Client: The target is a DUF4274 domain-containing protein from Alphaproteobacteria: MTRMSEHPGPIAQPVALPDGLKAWIETQGPKVWHTFARGVEFDDPNATIDLLLAAHWIAHQPDMDRATGLLLLARALRAGLHIYAPPAMDDTAARAFCIDLHQRLSLTQSEARLPLMPEDHAAIEALFHAEAPLPLPACALKRGIVPTAFSFHRNRPHLIAASLRRNA

The starting minibinder is: DFIRRLISYLRLFKVFAQEAIEERDQDDDDDDDDEALEQAISFLEFAIRQMQYGIREFIRELEDDDDDDDDRR

Folding the sequences together gives this model.
């Protein structure tokens, strides 16, 4: 009690209050958002609404890469977020995230410029072969959106950084 | 809750750290590829701030509970 009464409430600290992962994500750019998408595990028993709020914010950004969005959606659907959420996450918010992200990907013409590792690509491709609870967004069906390592050279005629690394 | 968030942040830190390692090893070895490392450090600093905040909130809650519990009992 004494420490709180000496150091006033949250309103006295303007924008410096730690609001969780979303606040940090907001200060970052598309590359960080993509790395987050590669690592987020919505089905982790320790997953909280904190992860979801950050992911949902990313899904609304005009700068979100198509590969980032597809990866987020693949991980969310694999975790079943459109049906139920982990204990520390709100079911309604999780479903809204999935719907918003799917709709965004269905409407956007953004490019898939950020790299997909083989395991990330496999997670996205699994959506094409599963009985998906939601229709896949149109951008997931485009040939150039979900490249595999084996189709790397077919879809990147100007030599991608990974190909150049093999010669360097 | 707070502990769950810290555990998830540590798992995310592994992802950012791995990205920094991969970027350094793959394309070149100069300082211009520090971006992924700086991002991993920035995330770690964020996670540390969350931990410090949570510890302060826990201590504040413990002190408030001791005062309130004694008065209530």
């Amino acid at each position: 009690m004494t420490r709180m009464s000496e150091h006033p409430g949250p309103i006295a600290q303007p924008v410096a209050l730690p609001d969780g992962l979303k606040a940090w994500i907001e200060t970052q750019g598309p590359k960080v958002w993509h790395t987050f998408a590669r690592g987020v595990e919505f089905d982790d028993p320790n997953a909280t609404i904190d992860l979801l709020l950050a992911a949902h914010w990313i899904a609304h950004q005009p700068d979100m890469d198509r590969a980032t969005g597809l990866l987020l959606l693949a991980r969310a659907l694999r975790a079943g977020l459109h049906i139920y959420a982990p204990p520390a996450m709100d079911d309604t918010a999780a479903r809204a995230f999935c719907i918003d992200l799917h709709q965004r990907l269905s409407l956007t013409q953004s490019e898939a410029r950020l790299p997909l590792m083989p395991e990330d690509h496999a997670a996205i491709e699994a959506l094409f072969h599963a009985e998906a609870p939601l229709p896949l967004p149109a951008c997931a069906l485009k040939r150039g959106i979900v490249p595999t390592a084996f189709s790397f050279h077919r879809n990147r005629p100007h030599l991608i950084a990974a190909s150049l690394r093999r010669n360097a | 809750d707070f502990i769950r968030r810290l555990i998830s942040y540590l798992r995310l830190f592994k992802v950012f750290a791995q990205e920094a390692i991969e970027e350094r090893d793959q394309d070149d070895d100069d300082d211009d590829d520090d971006e992924a490392l700086e991002q991993a450090i920035s995330f770690l600093e964020f996670a540390i701030r969350q931990m410090q905040y949570g510890i302060r909130e826990f201590i504040r809650e413990l002190e408030d509970d001791d005062d309130d519990d004694d008065d209530r009992r």

Consultant: The structures and binding outcomes here are all computed rather than measured, with each verdict resting on how a predicted interface is rated.

Client: What do binder swaps p.Phe16Trp, p.Glu22Gln and p.Ser42Ile do?

Consultant: Predicted affinity decreases sharply. Originally, Phe16 in helix 1 nestles among target Trp24, Val32, Thr35 and Phe36, Glu22 pairs with target Arg38, and Ser42 in helix 2 hydrogen-bonds to target Trp24. The variant has no reliable pose, so crowding by the larger side chains is only a guess. The starting design remains the incumbent.

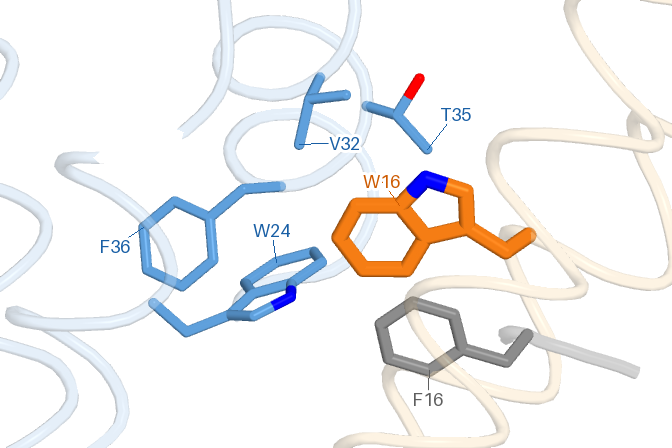
Binder swap p.Phe16Trp, with the old side chain gray, the new one orange, and target Trp24, Val32, Thr35 and Phe36 blue. Throughout, dashed lines are the polar contacts of just the one model drawn; the text goes by what most predictions agree on, which may be fewer bonds.

Client: How about p.Ile7Arg, p.Asp27Phe and p.Glu35Gln?

Consultant: Computed binding goes down. Position 7 in helix 1 still touches target Asn46, and loop position 27 stays uninvolved. In helix 2, Gln35 trades a salt bridge with target Lys31 for a hydrogen bond as the binder shifts. Losing that charge pair may contribute, but no swap is isolated.

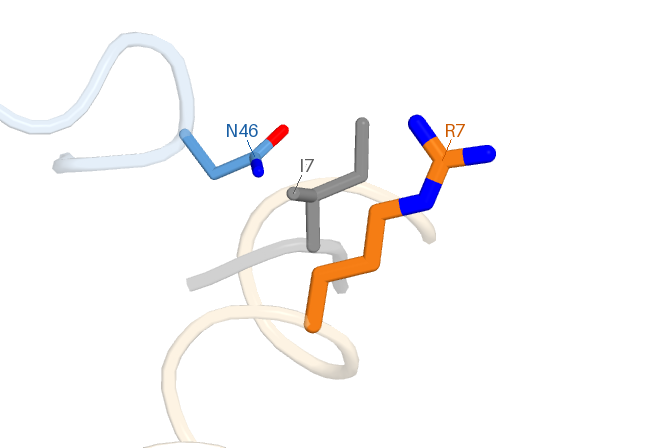
Binder swap p.Ile7Arg beside target Asn46.

Client: And p.Ser42Glu with p.Phe43Ile?

Consultant: This pair is predicted to weaken binding greatly. Glu42 preserves the hydrogen bond to target Trp24, but Ile43 reaches only Trp24, whereas phenylalanine also covers target Leu21. The binder moves, and its Glu35 loses target Lys31. A shorter, branched side chain may cover this hydrophobic patch poorly.

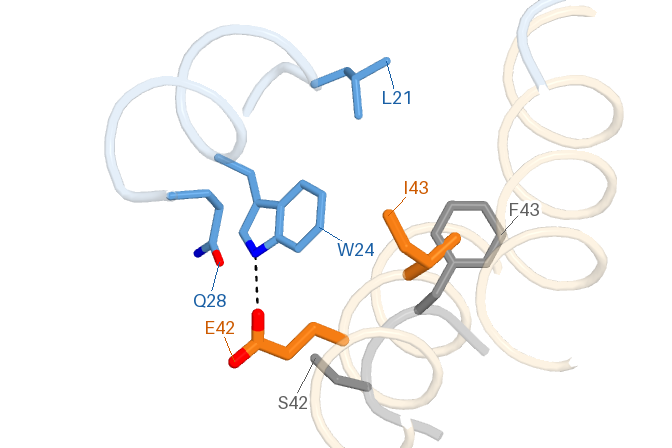
Binder swaps p.Ser42Glu and p.Phe43Ile near target Leu21, Trp24 and Gln28.

Client: What happens with p.Asp27Gly and p.Arg49Glu?

Consultant: Predicted affinity is essentially unchanged, so the incumbent stays. Neither loop position 27 nor position 49 in helix 2 holds a lasting target contact before or after, which probably explains why even a charge reversal passes.

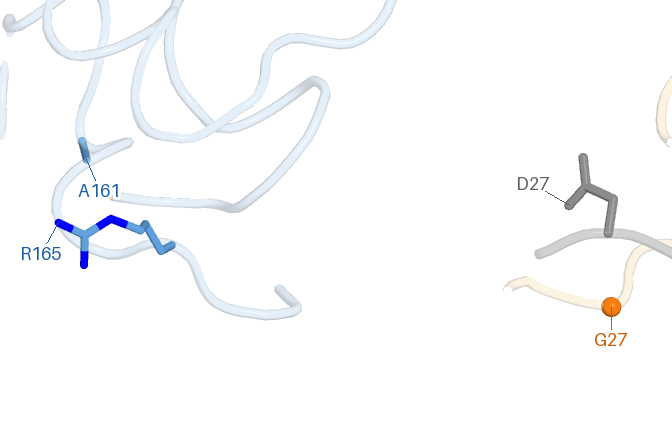
Binder swap p.Asp27Gly with target Ala161 and Arg165.

Client: Then p.Gln26Asn, p.Glu35Asp and p.Phe43Met?

Consultant: Computed binding holds level, and the swaps are not kept. Loop position 26 remains uninvolved, and the shorter Asp35 only grazes target Lys31. Met43 retains target Leu21 and Trp24, suggesting that a long, flexible hydrophobe can replace the ring. In the shifted pose, binder Arg5 gains a salt bridge to target Asp50, possibly offsetting the one lost.

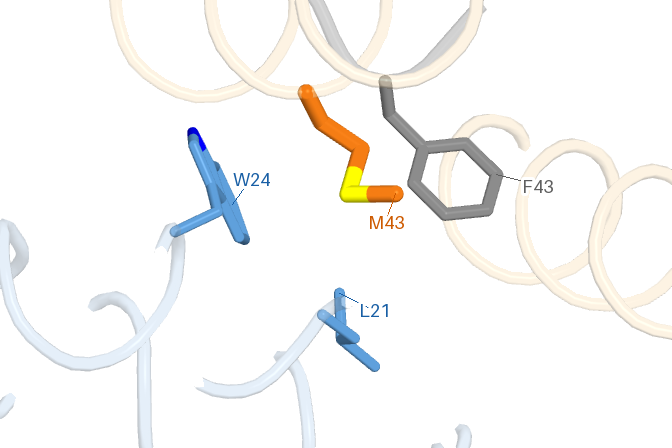
Binder swap p.Phe43Met against target Leu21 and Trp24.

Client: What about p.Glu63Ala and p.Asp64Asn?

Consultant: There is no real change in predicted affinity, and the incumbent stands. These positions, late in helix 2, engage the target neither as acids nor as neutral residues, although the pose adjusts.

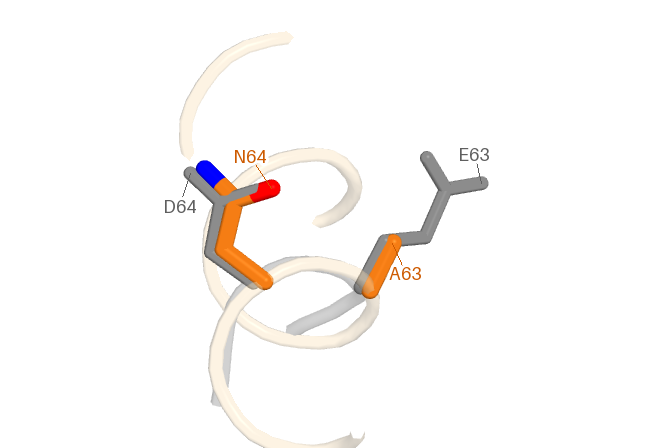
Binder swaps p.Glu63Ala and p.Asp64Asn, with the old binder laid onto the new pose and no target residue close enough to draw.

Client: How do p.Leu12Phe, p.Tyr53Ile and p.Arg56Lys fare?

Consultant: They are predicted to weaken binding. In helix 1, Leu12 touches target Phe36, while Phe12 also reaches Gly39, Val40 and Leu51. Yet the binder shifts and its Phe16 loses target Phe36, so the added bulk may displace a neighbor. In helix 2, Ile53 gives up tyrosine's contact with target Pro18, another possible cost, and position 56 remains unengaged.

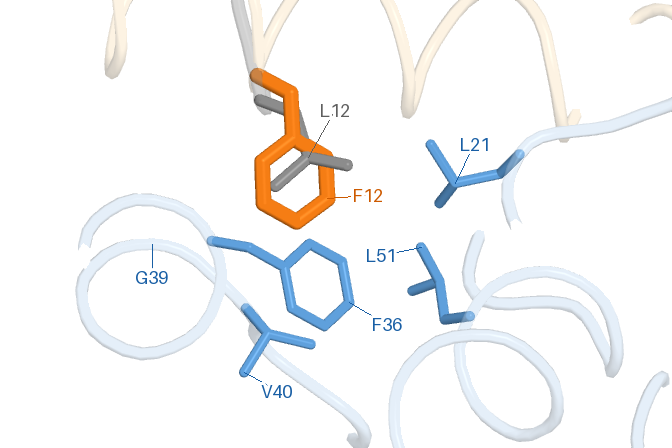
Binder swap p.Leu12Phe among target Leu21, Phe36, Gly39, Val40 and Leu51.

Client: And p.Arg56Lys with p.Glu63Tyr and p.Asp64Glu?

Consultant: Computed binding stays about the same, leaving the incumbent in place. None of these helix 2 positions has a stable target contact with either side chain. That also makes Lys56 an unlikely cause of the previous decline.

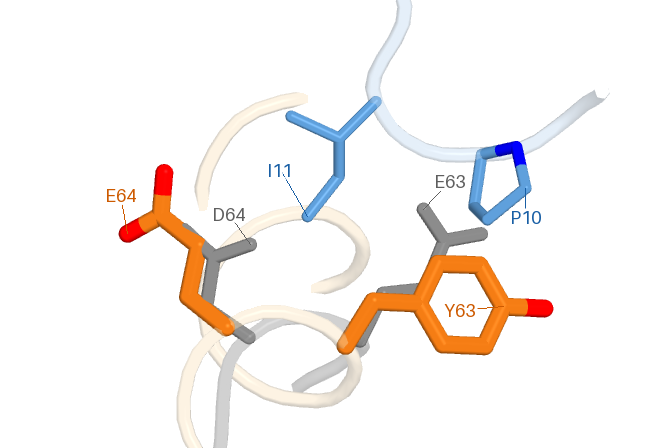
Binder swaps p.Glu63Tyr and p.Asp64Glu with target Pro10 and Ile11, the old binder laid onto the new pose.

Client: What comes of p.Arg4Gln and p.Gln50His?

Consultant: Predicted affinity hardly moves, so neither is adopted. In helix 1, Gln4 keeps target Asn46 but loses arginine's hydrogen bond to the target Pro45 backbone. In helix 2, His50 rests against target Pro18, which glutamine only brushes. Small gains and losses may cancel.

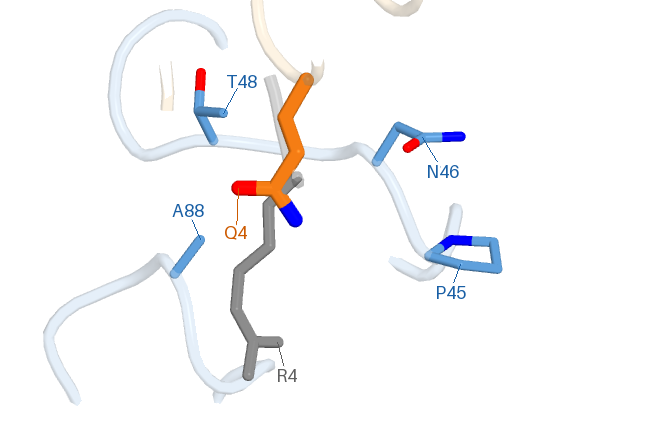
Binder swap p.Arg4Gln near target Pro45, Asn46, Thr48 and Ala88.

Client: How about p.Glu22Leu, p.Gln26Ser and p.Gln50His?

Consultant: The variant leaves computed binding roughly where it is and is set aside. Leu22 forfeits the salt bridge to target Arg38, Ser26 remains uninvolved, and His50 skims target Leu17. The bridge seems dispensable, though a new hydrogen bond from binder Tyr9 to the target Leu21 backbone could compensate.

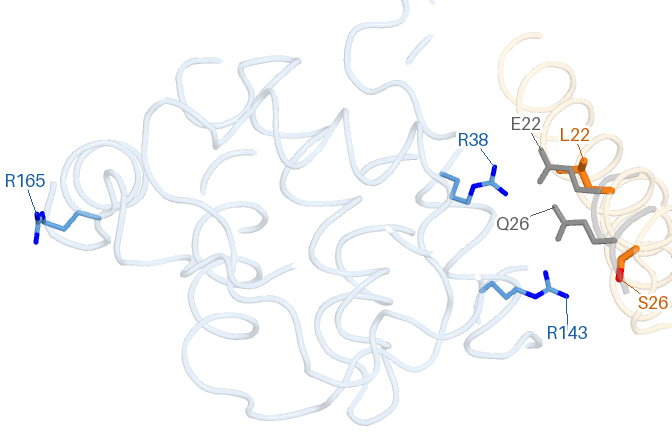
Binder swaps p.Glu22Leu and p.Gln26Ser with target Arg38, Arg143 and Arg165.

Client: And p.Ile59Glu with p.Asp64Tyr?

Consultant: No appreciable change in binding is predicted, and the incumbent remains. Both helix 2 positions lack persistent target contacts before and after, so their chemistry probably matters little to the interface.

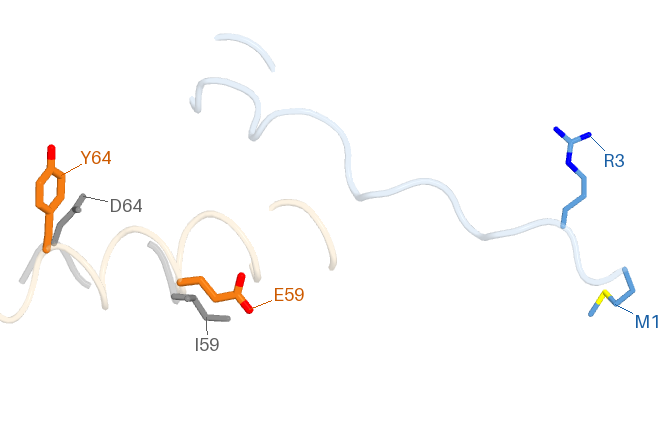
Binder swaps p.Ile59Glu and p.Asp64Tyr with target Met1 and Arg3.

Client: What do p.Glu19Gln, p.Phe46Tyr and p.Glu63Arg give?

Consultant: Predicted affinity decreases. Gln19 in helix 1 stays against target Thr35 and exchanges a salt bridge with target Arg38 for a hydrogen bond. Tyr46 in helix 2 keeps phenylalanine's contacts with target Gly20, Leu21 and Trp24, adding backbone hydrogen bonds to the first two. Position 63 stays uninvolved. The contacts don't explain the decline, though burying a hydroxyl can cost more than its bonds repay.

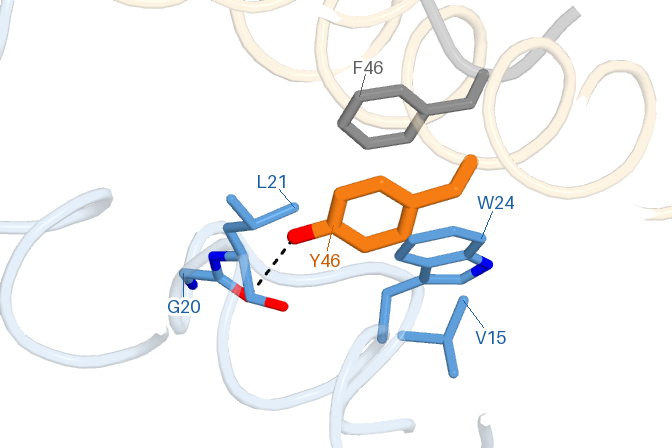
Binder swap p.Phe46Tyr beside target Val15, Gly20, Leu21 and Trp24.

Client: What about p.Glu19Gln with p.Glu22Tyr?

Consultant: Computed binding goes up, and this variant becomes the incumbent. Gln19 again touches target Thr35 and hydrogen-bonds to target Arg38, while Tyr22 drops its salt bridge to Arg38 without finding a regular partner. The contacts offer no clear reason, although removing two charges from a very acidic binder might help. Gln19 now looks less likely to be behind the preceding loss.

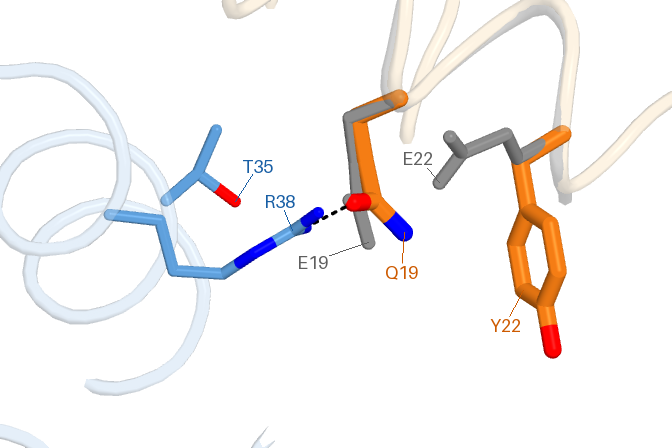
Binder swaps p.Glu19Gln and p.Glu22Tyr near target Thr35 and Arg38.

Client: On that incumbent, what do p.Gln19Asp and p.Gln50Met do?

Consultant: Predicted affinity decreases steeply. Asp19 forms a salt bridge with target Arg38 and a hydrogen bond to target Thr35, while Met50 touches target Pro18 as glutamine now does. However, the pose changes and binder Phe16 loses target Phe36. The short aspartate may pull helix 1 out of place, but methionine could also be responsible.

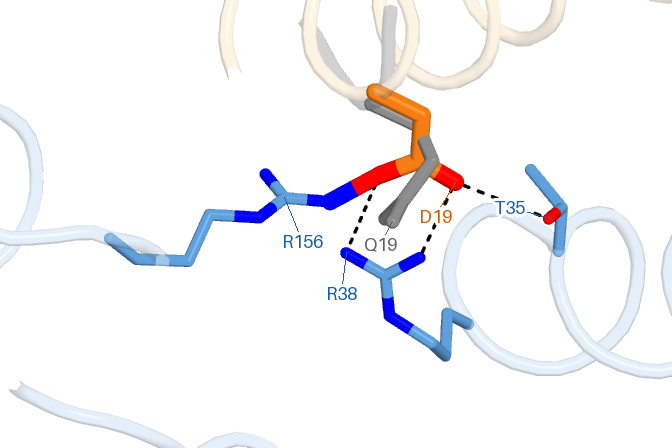
Binder swap p.Gln19Asp with target Thr35, Arg38 and Arg156, the old binder laid onto the new pose.

Client: And p.Leu12Met with p.Gln19Glu?

Consultant: Computed binding is much the same, so the incumbent keeps Leu12 and Gln19. Met12 retains target Phe36 and adds Val40, and Glu19 restores the salt bridge to target Arg38. This suggests that length matters more than charge at position 19.

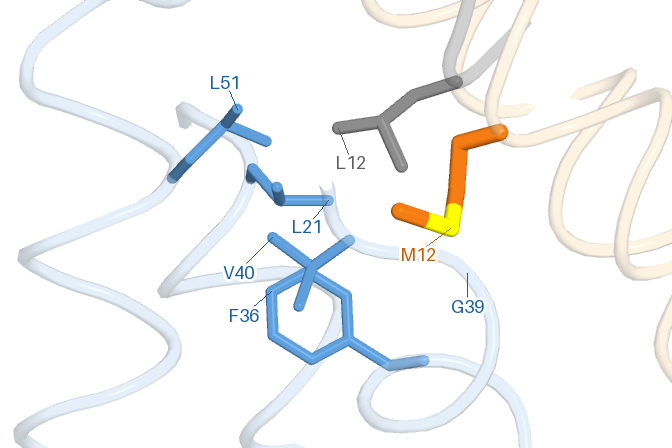
Binder swap p.Leu12Met among target Leu21, Phe36, Gly39, Val40 and Leu51.

Client: How do p.Arg4Phe and p.Gln50Lys turn out?

Consultant: They are predicted to weaken binding substantially. Phe4 keeps target Asn46 but loses Thr48, both of which arginine touches in the incumbent. Lys50 leaves target Pro18 and only brushes Asp19. An aromatic ring may suit that polar target loop poorly, though either swap could carry the cost.

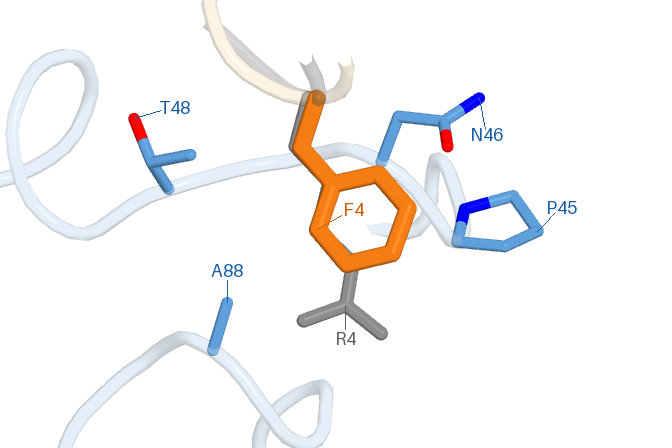
Binder swap p.Arg4Phe near target Pro45, Asn46, Thr48 and Ala88.

Client: What of p.Asp1Ser, p.Arg4Gln and p.Arg5Asn?

Consultant: Predicted affinity increases, making this the new incumbent. At the N-terminus, Ser1 grazes target Thr48 just as aspartate does, and Gln4 keeps target Asn46 and Thr48. In helix 1, Asn5 turns arginine's simple contact with Thr48 into a hydrogen bond and also meets target Asp50. Compact polar side chains may fit this loop better, but the credit belongs to the group.

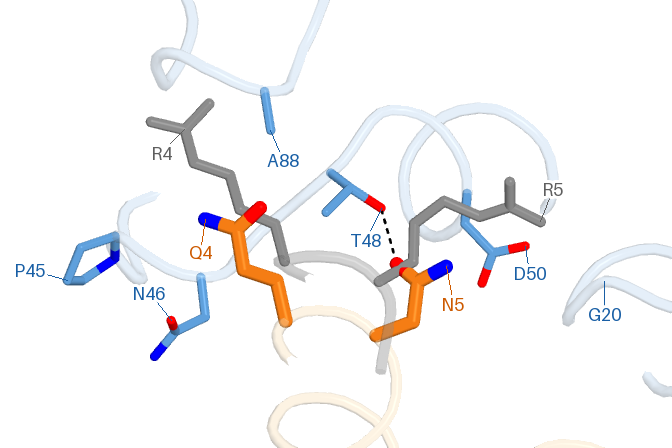
Binder swaps p.Arg4Gln and p.Arg5Asn with target Gly20, Pro45, Asn46, Thr48, Asp50 and Ala88.

Client: And p.Glu35Leu, p.Phe43Leu and p.Phe46Leu?

Consultant: Computed binding goes down a long way. Leu35 abandons the salt bridge with target Lys31 and touches target Val32. Leu43 and Leu46 keep target Trp24, but both lose Leu21, and Leu46 also loses Gly20. As the binder shifts, the leucines seem too short to cover what the rings do.

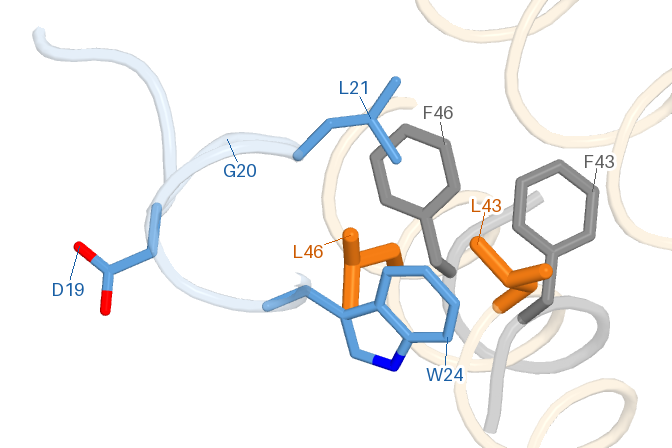
Binder swaps p.Phe43Leu and p.Phe46Leu near target Asp19, Gly20, Leu21 and Trp24.

Client: Which design comes out best overall?

Consultant: The incumbent carrying p.Asp1Ser, p.Arg4Gln, p.Arg5Asn, p.Glu19Gln and p.Glu22Tyr. It is predicted to bind far more strongly than the start, with a confidently modelled interface in which its Tyr22 now touches target Phe152.

Its sequence is: SFIQNLISYLRLFKVFAQQAIYERDQDDDDDDDDEALEQAISFLEFAIRQMQYGIREFIRELEDDDDDDDDRR

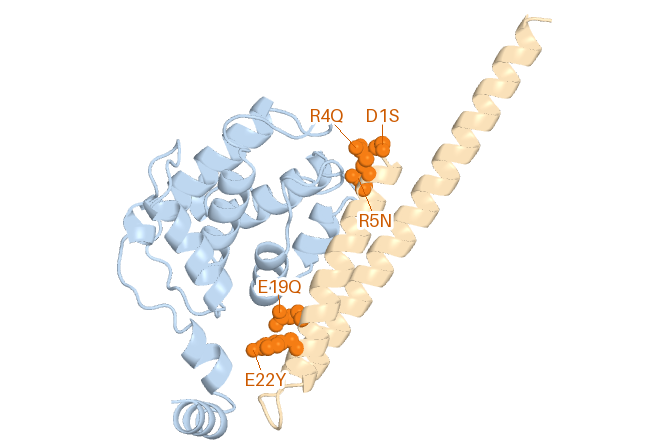
The whole final complex, with the target pale blue, the binder pale orange and side chains that differ from the start as orange spheres.

Client: So what does this target want from a binder?

Consultant: The predictions favor hydrophobic coverage of target Leu21, Trp24, Val32 and Phe36. That means binder Phe16 and Phe46, phenylalanine or methionine at 43, and leucine or methionine at 12, with Ser42 hydrogen-bonding to target Trp24.

Around that core, they favor binder Gln4 and Asn5 along target Asn46 and Thr48, Tyr9 and Arg11 facing target Asp50 and Asp44 respectively, and an acid at 35 near target Lys31. Glutamine or glutamate at binder 19 reaches target Arg38, while binder 22 needs no charge. Glutamine or histidine suits binder 50.

Since swaps come in groups, the cautions are inferences: avoid shorter branched residues at binder 43 and 46, larger rings at 12 and 16, aspartate at 19, phenylalanine at 4, and methionine or lysine at 50. Extra salt bridges or hydrogen bonds alone do not ensure higher predicted affinity, especially when the hydrophobic core loses contact.